The target is the non-heme iron oxygenase ferredoxin subunit from Euryarchaeota archaeon. The structures and outcomes described here are computed by a prediction model, not measured, and real binding may differ.

Target sequence: MVLVKACMTEDVPLNEMREFVLMDRVILIANVDGEFYAMDGTCSHQFANLSLGSRDGFIITCPLHGARFDIRTGKVVQGLGPGERVNDLRAYPVKVIDGCLNIEL
Starting nanobody, the first baseline, numbered sequentially along the chain: EVQLVESGGGLVQAGDSLRLSCTASGRLSSYYVPAWFRQAPGKEREFVSVIIRLLGRTDYADSVRGRFSISADSAKNTVYLQMNSLKPEDTAVYYCAVAEGGYPVGSRRPRDYDHWGQGTQVTVSS

This is the structural model for those sequences.
Amino acid sequence: MVLVKACMTEDVPLNEMREFVLMDRVILIANVDGEFYAMDGTCSHQFANLSLGSRDGFIITCPLHGARFDIRTGKVVQGLGPGERVNDLRAYPVKVIDGCLNIEL
Amino acid sequence: EVQLVESGGGLVQAGDSLRLSCTASGRLSSYYVPAWFRQAPGKEREFVSVIIRLLGRTDYADSVRGRFSISADSAKNTVYLQMNSLKPEDTAVYYCAVAEGGYPVGSRRPRDYDHWGQGTQVTVSS
């Protein structure tokens, strides 16, 4: 487990989400009503960039085929049906330290 | 610590090409994000290009798009900037920069980069 500084809190504006590179990983960070959540940023279906999708509360919708994930847990909440594998993603703890977002990898 | 050394600068004529190199030494993670910035006399340091190897993406300032190309050789810890069709307005000190911590994808801000070289002069005469 490694705590990695990702950015300043202001870099993820209220109710927006952003794509980050942290070490060997692409991480999606969302500001949900002032609370920050982090999840793998690449959709497990066909590697779409989740930051280009949409967010409704904690639910992230992939821009390519519409798979849905809960950013709090990384779990698939809506898949794509038979024959299309959509696996759970990894969610990461976020800690705010001195105005900076830190991700526990 | 990490040191970045640029090379390949010089005096050339408009229309010429140059290739800049930046070699990293010291303890640098294999996941760093290298970029080029430049600073003309009397101006602020400005973004030139970045390569995000993990994502297979590059980005360029509008003023150099189509003329400059960034690439990297991870085995040599070296990043390159191929500069074609050089113009007098490309005259600047060129700086290599590396983000080793968190990198906000799409960033062109100097503050998002952790390590900087001392720069190499490129002068393009008309």
């Amino acid at each position: 487990m490694v705590l990695v500084k990702a950015c300043m809190t202001e870099d993820v504006p209220l109710n927006e989400m952003r794509e980050f590179v942290l070490m060997d990983r692409v991480i999606l960070i969302a500001n949900v009503d002032g609370e920050f959540y982090a999840m793998d940023g690449t959709c497990s279906h066909q590697f779409a960039n989740l930051s280009l999708g949409s967010r409704d509360g904690f639910i992230i919708t992939c821009p390519l085929h519409g798979a849905r994930f809960d950013i709090r847990t990384g779990k698939v909440v809506q898949g794509l049906g038979p024959g299309e594998r959509v696996n759970d993603l990894r969610a990461y703890p976020v800690k705010v330290i001195d105005g900076c977002l830190n991700i526990e990898l | 610590e990490v040191q970045l050394v640029e090379s390949g600068g010089g005096l050339v004529q408009a229309g010429d090409s140059l290739r800049l190199s930046c070699t990293a030494s010291g303890r640098l993670s294999s996941y760093y994000v290298p970029a080029w910035f430049r600073q003309a006399p009397g101006k602020e340091r400005e973004f030139v290009s970045v390569i995000i190897r993990l994502l297979g993406r590059t980005d360029y300032a509008d003023s150099v798009r189509g003329r400059f190309s960034i690439s990297a050789d991870s085995a040599k810890n070296t990043v390159y900037l191929q500069m074609n069709s050089l113009k007098p307005e490309d005259t600047a000190v060129y700086y290599c920069a590396v983000a080793e911590g968190g990198y906000p994808v799409g960033s062109r801000r100097p503050r998002d980069y952790d390590h900087w070289g001392q720069g190499t002069q490129v002068t393009v005469s008309s």

The first variant carries Leu54→Gln in CDR2 and Arg111→Tyr in CDR3. In the baseline, Leu54 lies against target Val21, Asp24, Arg25 and Val26, while Arg111 forms a salt bridge with target Asp11. With both substitutions in place, predicted binding to the target is much weaker than for the baseline, which stays as it is. Gln54 keeps contact with target Val21 and hydrogen-bonds to the backbone of target Met23, but its other packing is gone. Tyr111 only grazes target Met8. The likely cost is lost nonpolar contact at one position and lost charge pairing at the other, though the pair cannot be separated.

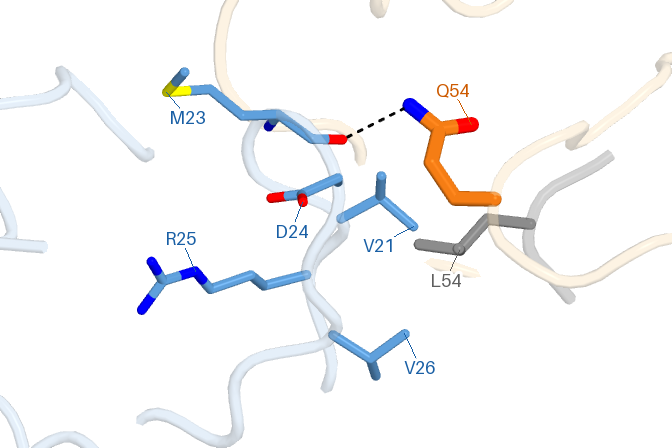
Leu54→Gln, old side chain in gray and new one in orange, with target residues Val21, Met23, Asp24, Arg25 and Val26 in blue. These views use one predicted model apiece and draw its polar contacts as dashes; the text goes by what most predictions agree on, which may be fewer bonds.

The next variant joins Leu54→Pro to the same Arg111→Tyr. The residues replaced are again the leucine packed against target Val21, Asp24, Arg25 and Val26, and the arginine paired with target Asp11. With Leu54→Pro and Arg111→Tyr, the overall complex is predicted to be much more loosely bound, and the baseline is kept. The model finds no reliable placement for this nanobody, so there are no new contacts to interpret. Tyrosine cannot replace arginine's positive charge opposite Asp11, which probably contributes.

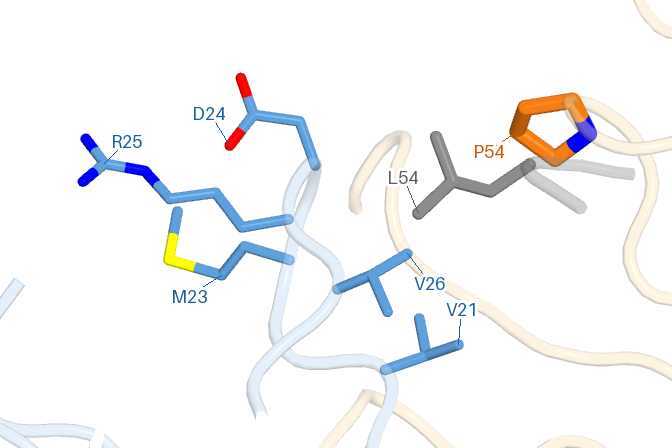
Leu54→Pro, laid onto the baseline's pose, near target Val21, Met23, Asp24, Arg25 and Val26.

Gly102→Asp and Arg111→Lys, both in CDR3, come together in the following variant. Gly102 pairs backbone to backbone with target Lys5, and Arg111 holds its salt bridge with target Asp11. One would expect this variant, compared with the baseline, to bind the target much more weakly; the baseline is unchanged. Its position on the target is not predicted with any confidence. Lys111 retains a positive charge, so loss of charge at that position is not an explanation. The new charged side chain at 102 may be part of the problem, but the pairing leaves this open.

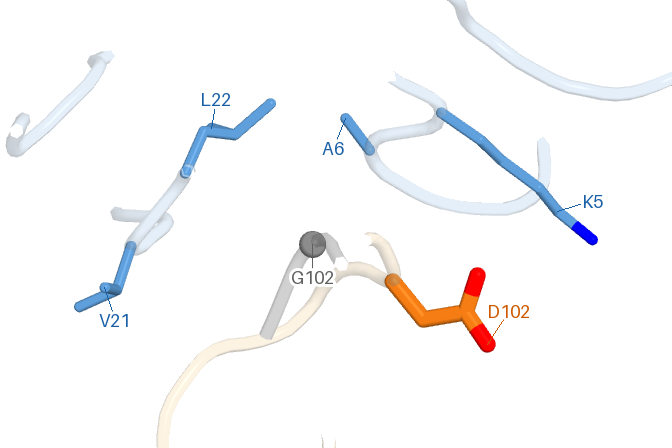
Gly102→Asp, laid onto the baseline's pose, near target Lys5, Ala6, Val21 and Leu22.

Tyr31→Asp is a single substitution in CDR1. Tyr31 rests against target Met23 and Asp24. With Asp31 in place, predicted binding to the target is much weaker than for the baseline, which therefore stands. The model no longer places the nanobody with confidence. Aspartate gives up the aromatic ring and brings a negative charge towards target Asp24, so repulsion together with lost packing is a reasonable inference.

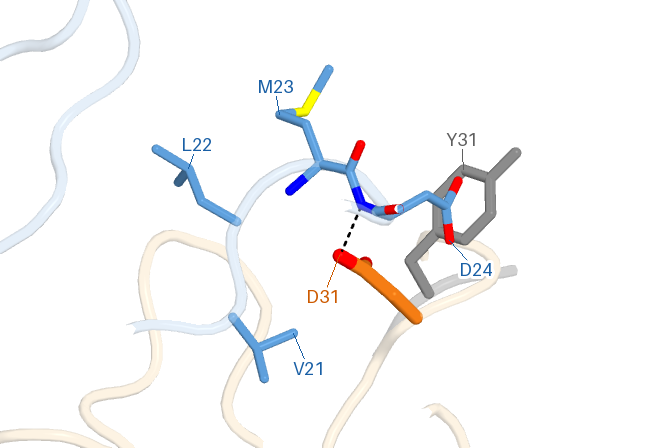
Tyr31→Asp near target Val21, Leu22, Met23 and Asp24.

The next variant combines Leu55→Asp in CDR2 with Gly102→Ser in CDR3. Leu55 packs against target Val26; Gly102 makes its backbone hydrogen bond with target Lys5. With these two substitutions, the overall complex is predicted to be far more loosely bound, and neither is retained. No dependable pose emerges. Asp55 would put a charge where a nonpolar side chain meets a valine, a probable penalty, but the contribution of Ser102 is not isolated.

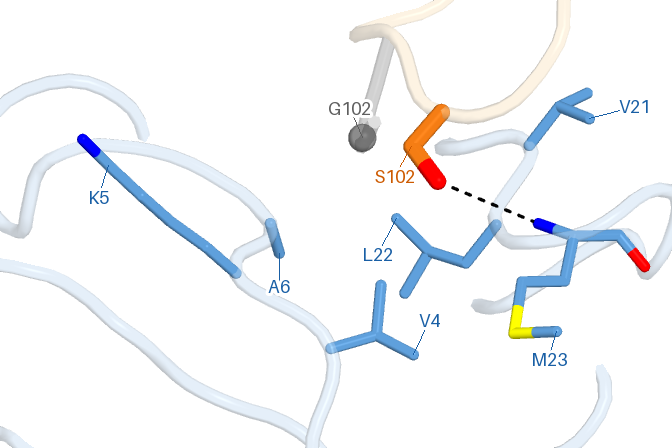
Gly102→Ser near target Val4, Lys5, Ala6, Val21, Leu22 and Met23.

Glu100→Asn and Tyr113→Phe are both in CDR3, and neither original side chain has a steady contact with the target. One would expect the variant carrying them, compared with the baseline, to bind the target more tightly. Both substitutions are carried forward into a new baseline. The replacements do not touch the target steadily either, and Tyr103 even loses its packing on target Val21. The contacts therefore do not explain the gain, nor show which substitution matters.

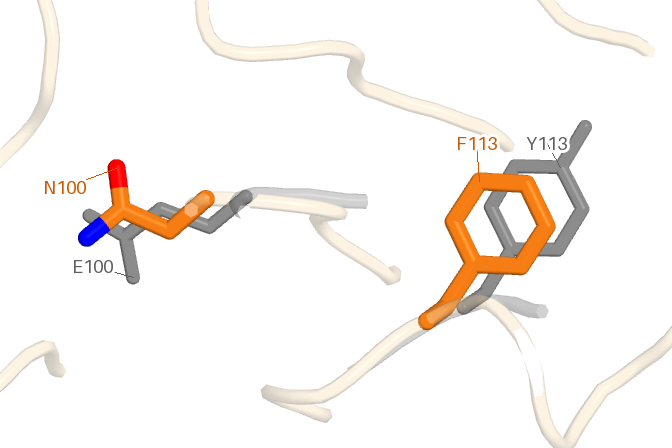
Glu100→Asn and Tyr113→Phe, with no target residue close enough to be drawn.

Gly102→Leu is then tried alone on this new baseline, where Gly102 still pairs through its backbone with target Lys5. With Leu102 in place, predicted binding to the target is weaker than for the baseline, which is retained. Leu102 packs on target Ala6 and Leu22, and new backbone hydrogen bonds appear from Ser30 and Tyr31 to target Asp24 and between Gly101 and target Met23. The pairing with Lys5 disappears. Its loss may outweigh the additions, although the contact list alone does not settle the matter.

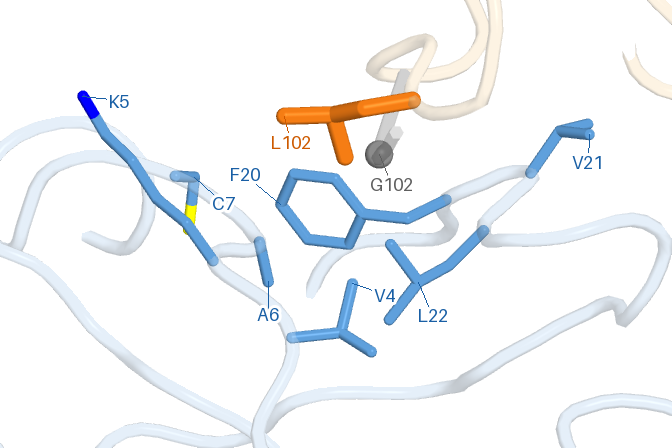
Gly102→Leu near target Val4, Lys5, Ala6, Cys7, Phe20, Val21 and Leu22.

Another variant pairs Val33→Glu in CDR1 with Gly102→Glu in CDR3. Val33 makes only slight contact with target Val21, and Gly102 has its backbone bond with target Lys5. With both glutamates, the overall complex is predicted to be much more loosely bound, and the baseline does not change. The model gives no trustworthy placement. A charge beside nonpolar Val21 is likely to be unfavorable, but the two glutamates cannot be judged apart.

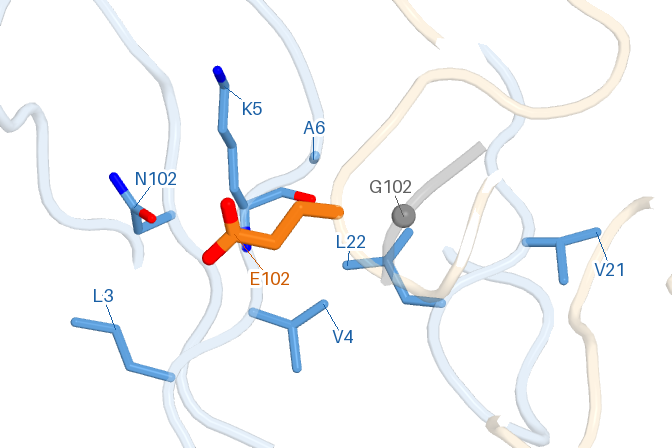
Gly102→Glu, laid onto the baseline's pose, near target Leu3, Val4, Lys5, Ala6, Val21, Leu22 and Asn102.

Leu55→Phe and Val105→Tyr replace two aliphatic side chains with aromatic ones. Leu55 packs on target Val26. Val105 packs on target Glu19 and Phe20 and also pairs with Glu19 through the backbone. One would expect this variant, compared with the baseline, to bind the target much more weakly, so the original residues remain. Its pose is uncertain. The larger rings may not fit the space that leucine and valine occupy, though which one does the damage is unknown.

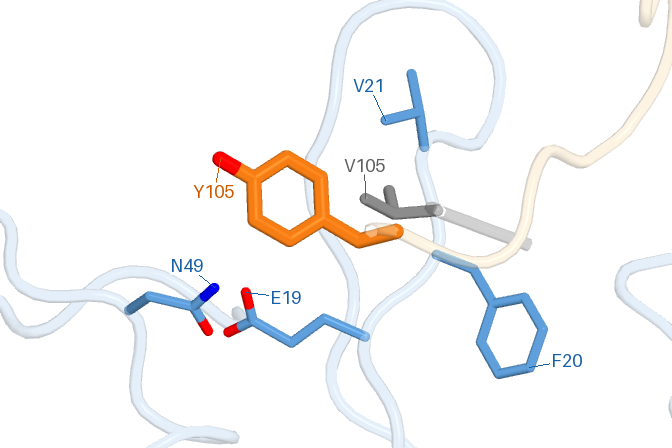
Val105→Tyr near target Glu19, Phe20, Val21 and Asn49.

Pro104→Phe is a single substitution in CDR3, where Pro104 packs on target Phe20. With Phe104 in place, predicted binding to the target is stronger than for the baseline, and the substitution is carried forward. Phe104 keeps the contact with target Phe20 and adds packing on target Asp11 and Arg18. Nearby, Gly101 gains a backbone hydrogen bond with target Met23 while Gly102 loses its own with Lys5. The larger aromatic surface probably accounts for part of the gain.

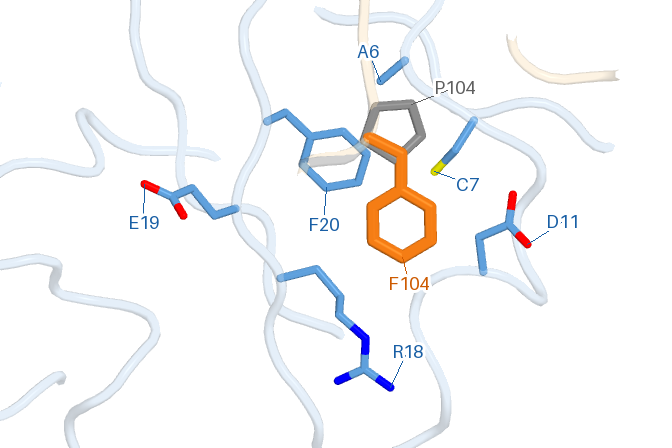
Pro104→Phe near target Ala6, Cys7, Asp11, Arg18, Glu19 and Phe20.

From that baseline, Gly101→Glu and Phe104→Arg are made together. Gly101 pairs through its backbone with target Met23, and Phe104 packs on target Asp11, Arg18 and Phe20. With Gly101→Glu and Phe104→Arg, the overall complex is predicted to be more tightly bound, and both are carried forward. Glu101 keeps the backbone bond and adds side-chain packing on Met23. Arg104 still packs on Phe20 but sits near the like charge of target Arg18. The added contact at Met23 may help; the separate effect of each substitution is unknown.

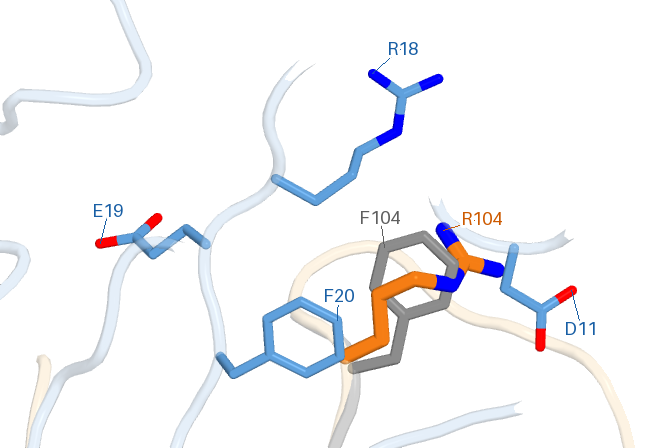
Phe104→Arg near target Asp11, Arg18, Glu19 and Phe20.

Glu101→Gly and Val105→Ile form the next pair. Glu101 bonds to target Met23 through its backbone and packs on it, while Val105 pairs with target Glu19 and packs on Glu19 and Phe20. One would expect this variant, compared with the baseline, to bind the target more weakly, and the baseline holds. Ile105 adds contact with target Val21, and Gly102 regains its bond with Lys5. Yet Gly101 barely meets the target, Leu54 and Leu55 each lose a contact, and the salt bridge between Arg57 and target Glu19 breaks. That lost charge pairing is a plausible cost.

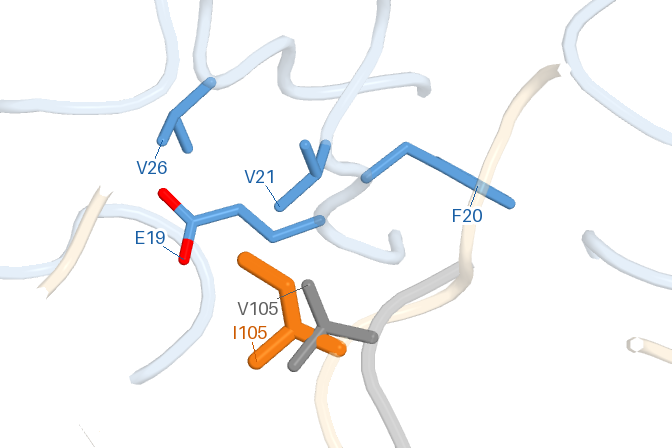
Val105→Ile, made alongside Glu101→Gly, near target Glu19, Phe20, Val21 and Val26.

Tyr31→Phe and Tyr103→Phe each remove a hydroxyl group and keep the ring. Tyr31 packs on target Asp24, and Tyr103 pairs through its backbone with target Val21. With both phenylalanines in place, predicted binding to the target is about the same as for the baseline, which is kept. Both contacts persist. The likely inference is that neither hydroxyl matters much here, unless two opposing effects cancel.

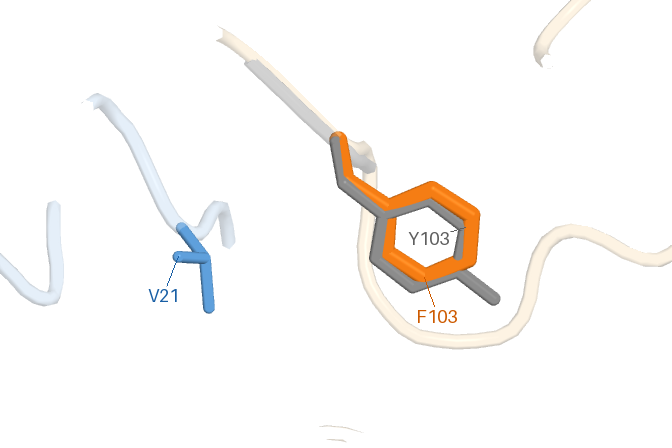
Tyr103→Phe near target Val21.

The next variant has Ile52→Val in CDR2 and Gly102→Arg in CDR3. Ile52 has marginal contact with target Val21, and Gly102 now lies only loosely near target Lys5, Val21 and Leu22. With these substitutions, the overall complex is predicted to be more loosely bound, and the baseline is unaltered. Val52 behaves much like Ile52. Arg102 packs on Lys5 and Ala6, but Leu54 and Leu55 lose contacts and the salt bridge from Arg111 to target Asp11 is gone. Placing arginine beside a lysine probably adds repulsion.

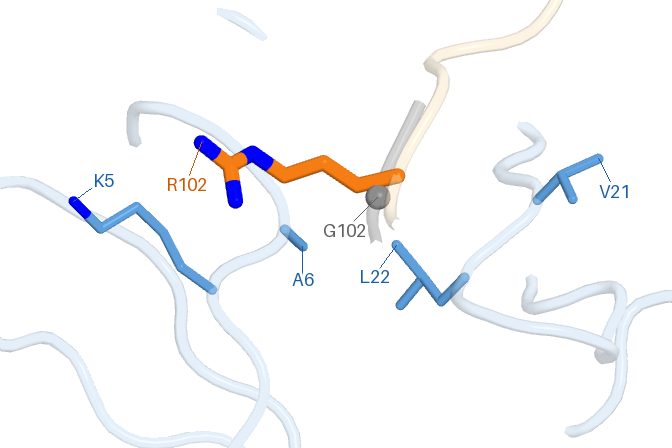
Gly102→Arg near target Lys5, Ala6, Val21 and Leu22.

Ser29→Ala in CDR1 is combined with Val105→Ile. Ser29 packs on target Met23; Val105 pairs with target Glu19 and packs on Glu19 and Phe20. One would expect this variant, compared with the baseline, to bind the target more weakly, and neither substitution is adopted. Ala29 has no steady contact, although Tyr31 now reaches Met23. Ile105 again touches Val21, while Arg57 again loses its salt bridge with Glu19 and both CDR2 leucines lose packing. These losses recur with Ile105, which suggests that its extra bulk disturbs CDR2.

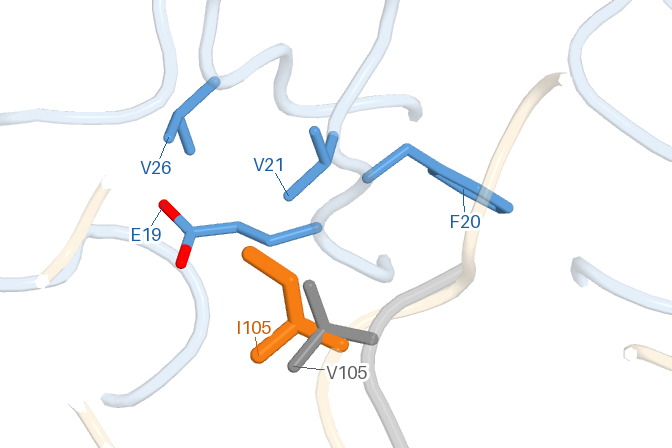
Val105→Ile, made alongside Ser29→Ala, near target Glu19, Phe20, Val21 and Val26.

Leu54→Phe is made alone, replacing the leucine that packs on target Val21, Asp24, Arg25 and Val26. With Phe54 in place, predicted binding to the target is much weaker than for the baseline, which remains. Phe54 still meets Val21, Asp24 and Val26 but not Arg25, and contacts from Ser29, Leu55 and Glu101 are lost. The bulkier ring probably displaces its neighbors, though the contacts hardly account for so large an effect.

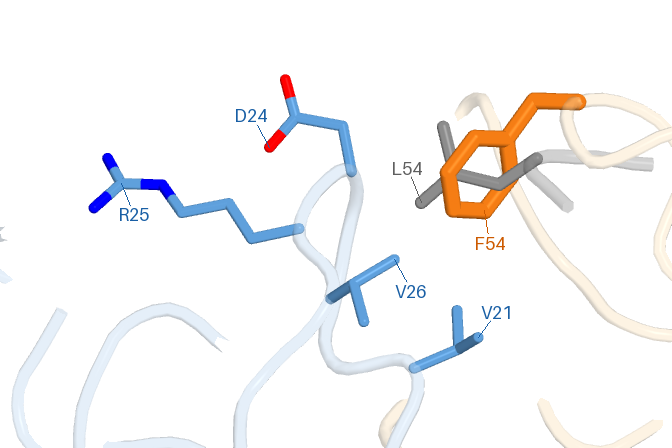
Leu54→Phe near target Val21, Asp24, Arg25 and Val26.

The best design overall is the baseline carrying Glu100→Asn, Gly101→Glu, Pro104→Arg (reached through Phe) and Tyr113→Phe. It is predicted to bind far more strongly than the starting nanobody.

Final nanobody sequence: EVQLVESGGGLVQAGDSLRLSCTASGRLSSYYVPAWFRQAPGKEREFVSVIIRLLGRTDYADSVRGRFSISADSAKNTVYLQMNSLKPEDTAVYYCAVANEGYRVGSRRPRDFDHWGQGTQVTVSS

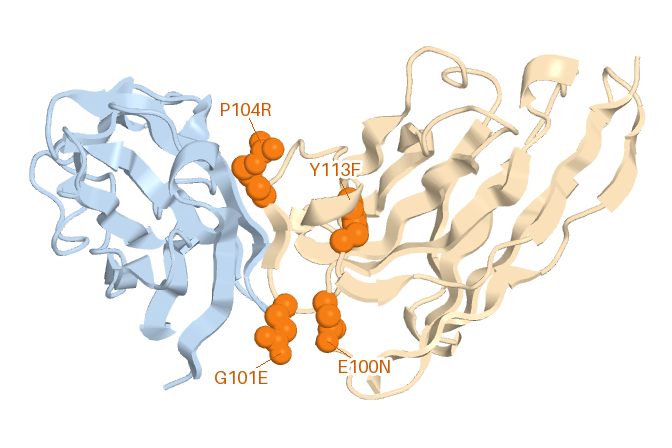
The whole final complex, target in pale blue and nanobody in pale orange, with the side chains that differ from the start as orange spheres.

Taken together, the predictions favor a nanobody that sets compact nonpolar side chains against the target's Val21 and Val26, and positive charges opposite its acids. At 54, leucine is preferred: phenylalanine alone is much worse, and glutamine and proline fail in combination with a change at 111. Leucine at 55 and valine at 105 also look best kept, though their replacements were only tested in pairs. Position 31 wants an aromatic ring, with or without its hydroxyl, and not an aspartate near target Asp24.

Glycine suits position 102. Leucine alone weakens predicted binding there, and every charged or polar replacement belongs to a losing pair. Arginine at 111 faces target Asp11, and all pairs that replace it do much worse. Arg109 shares that acid and Arg57 pairs with Glu19; neither was varied, but keeping them is sensible. Position 104 gains from a side chain larger than proline: phenylalanine helps alone, and arginine works alongside Glu101, whose own share is unproven. The gain from Asn100 and Phe113, away from the contacts, is a reminder that the visible interface does not explain everything.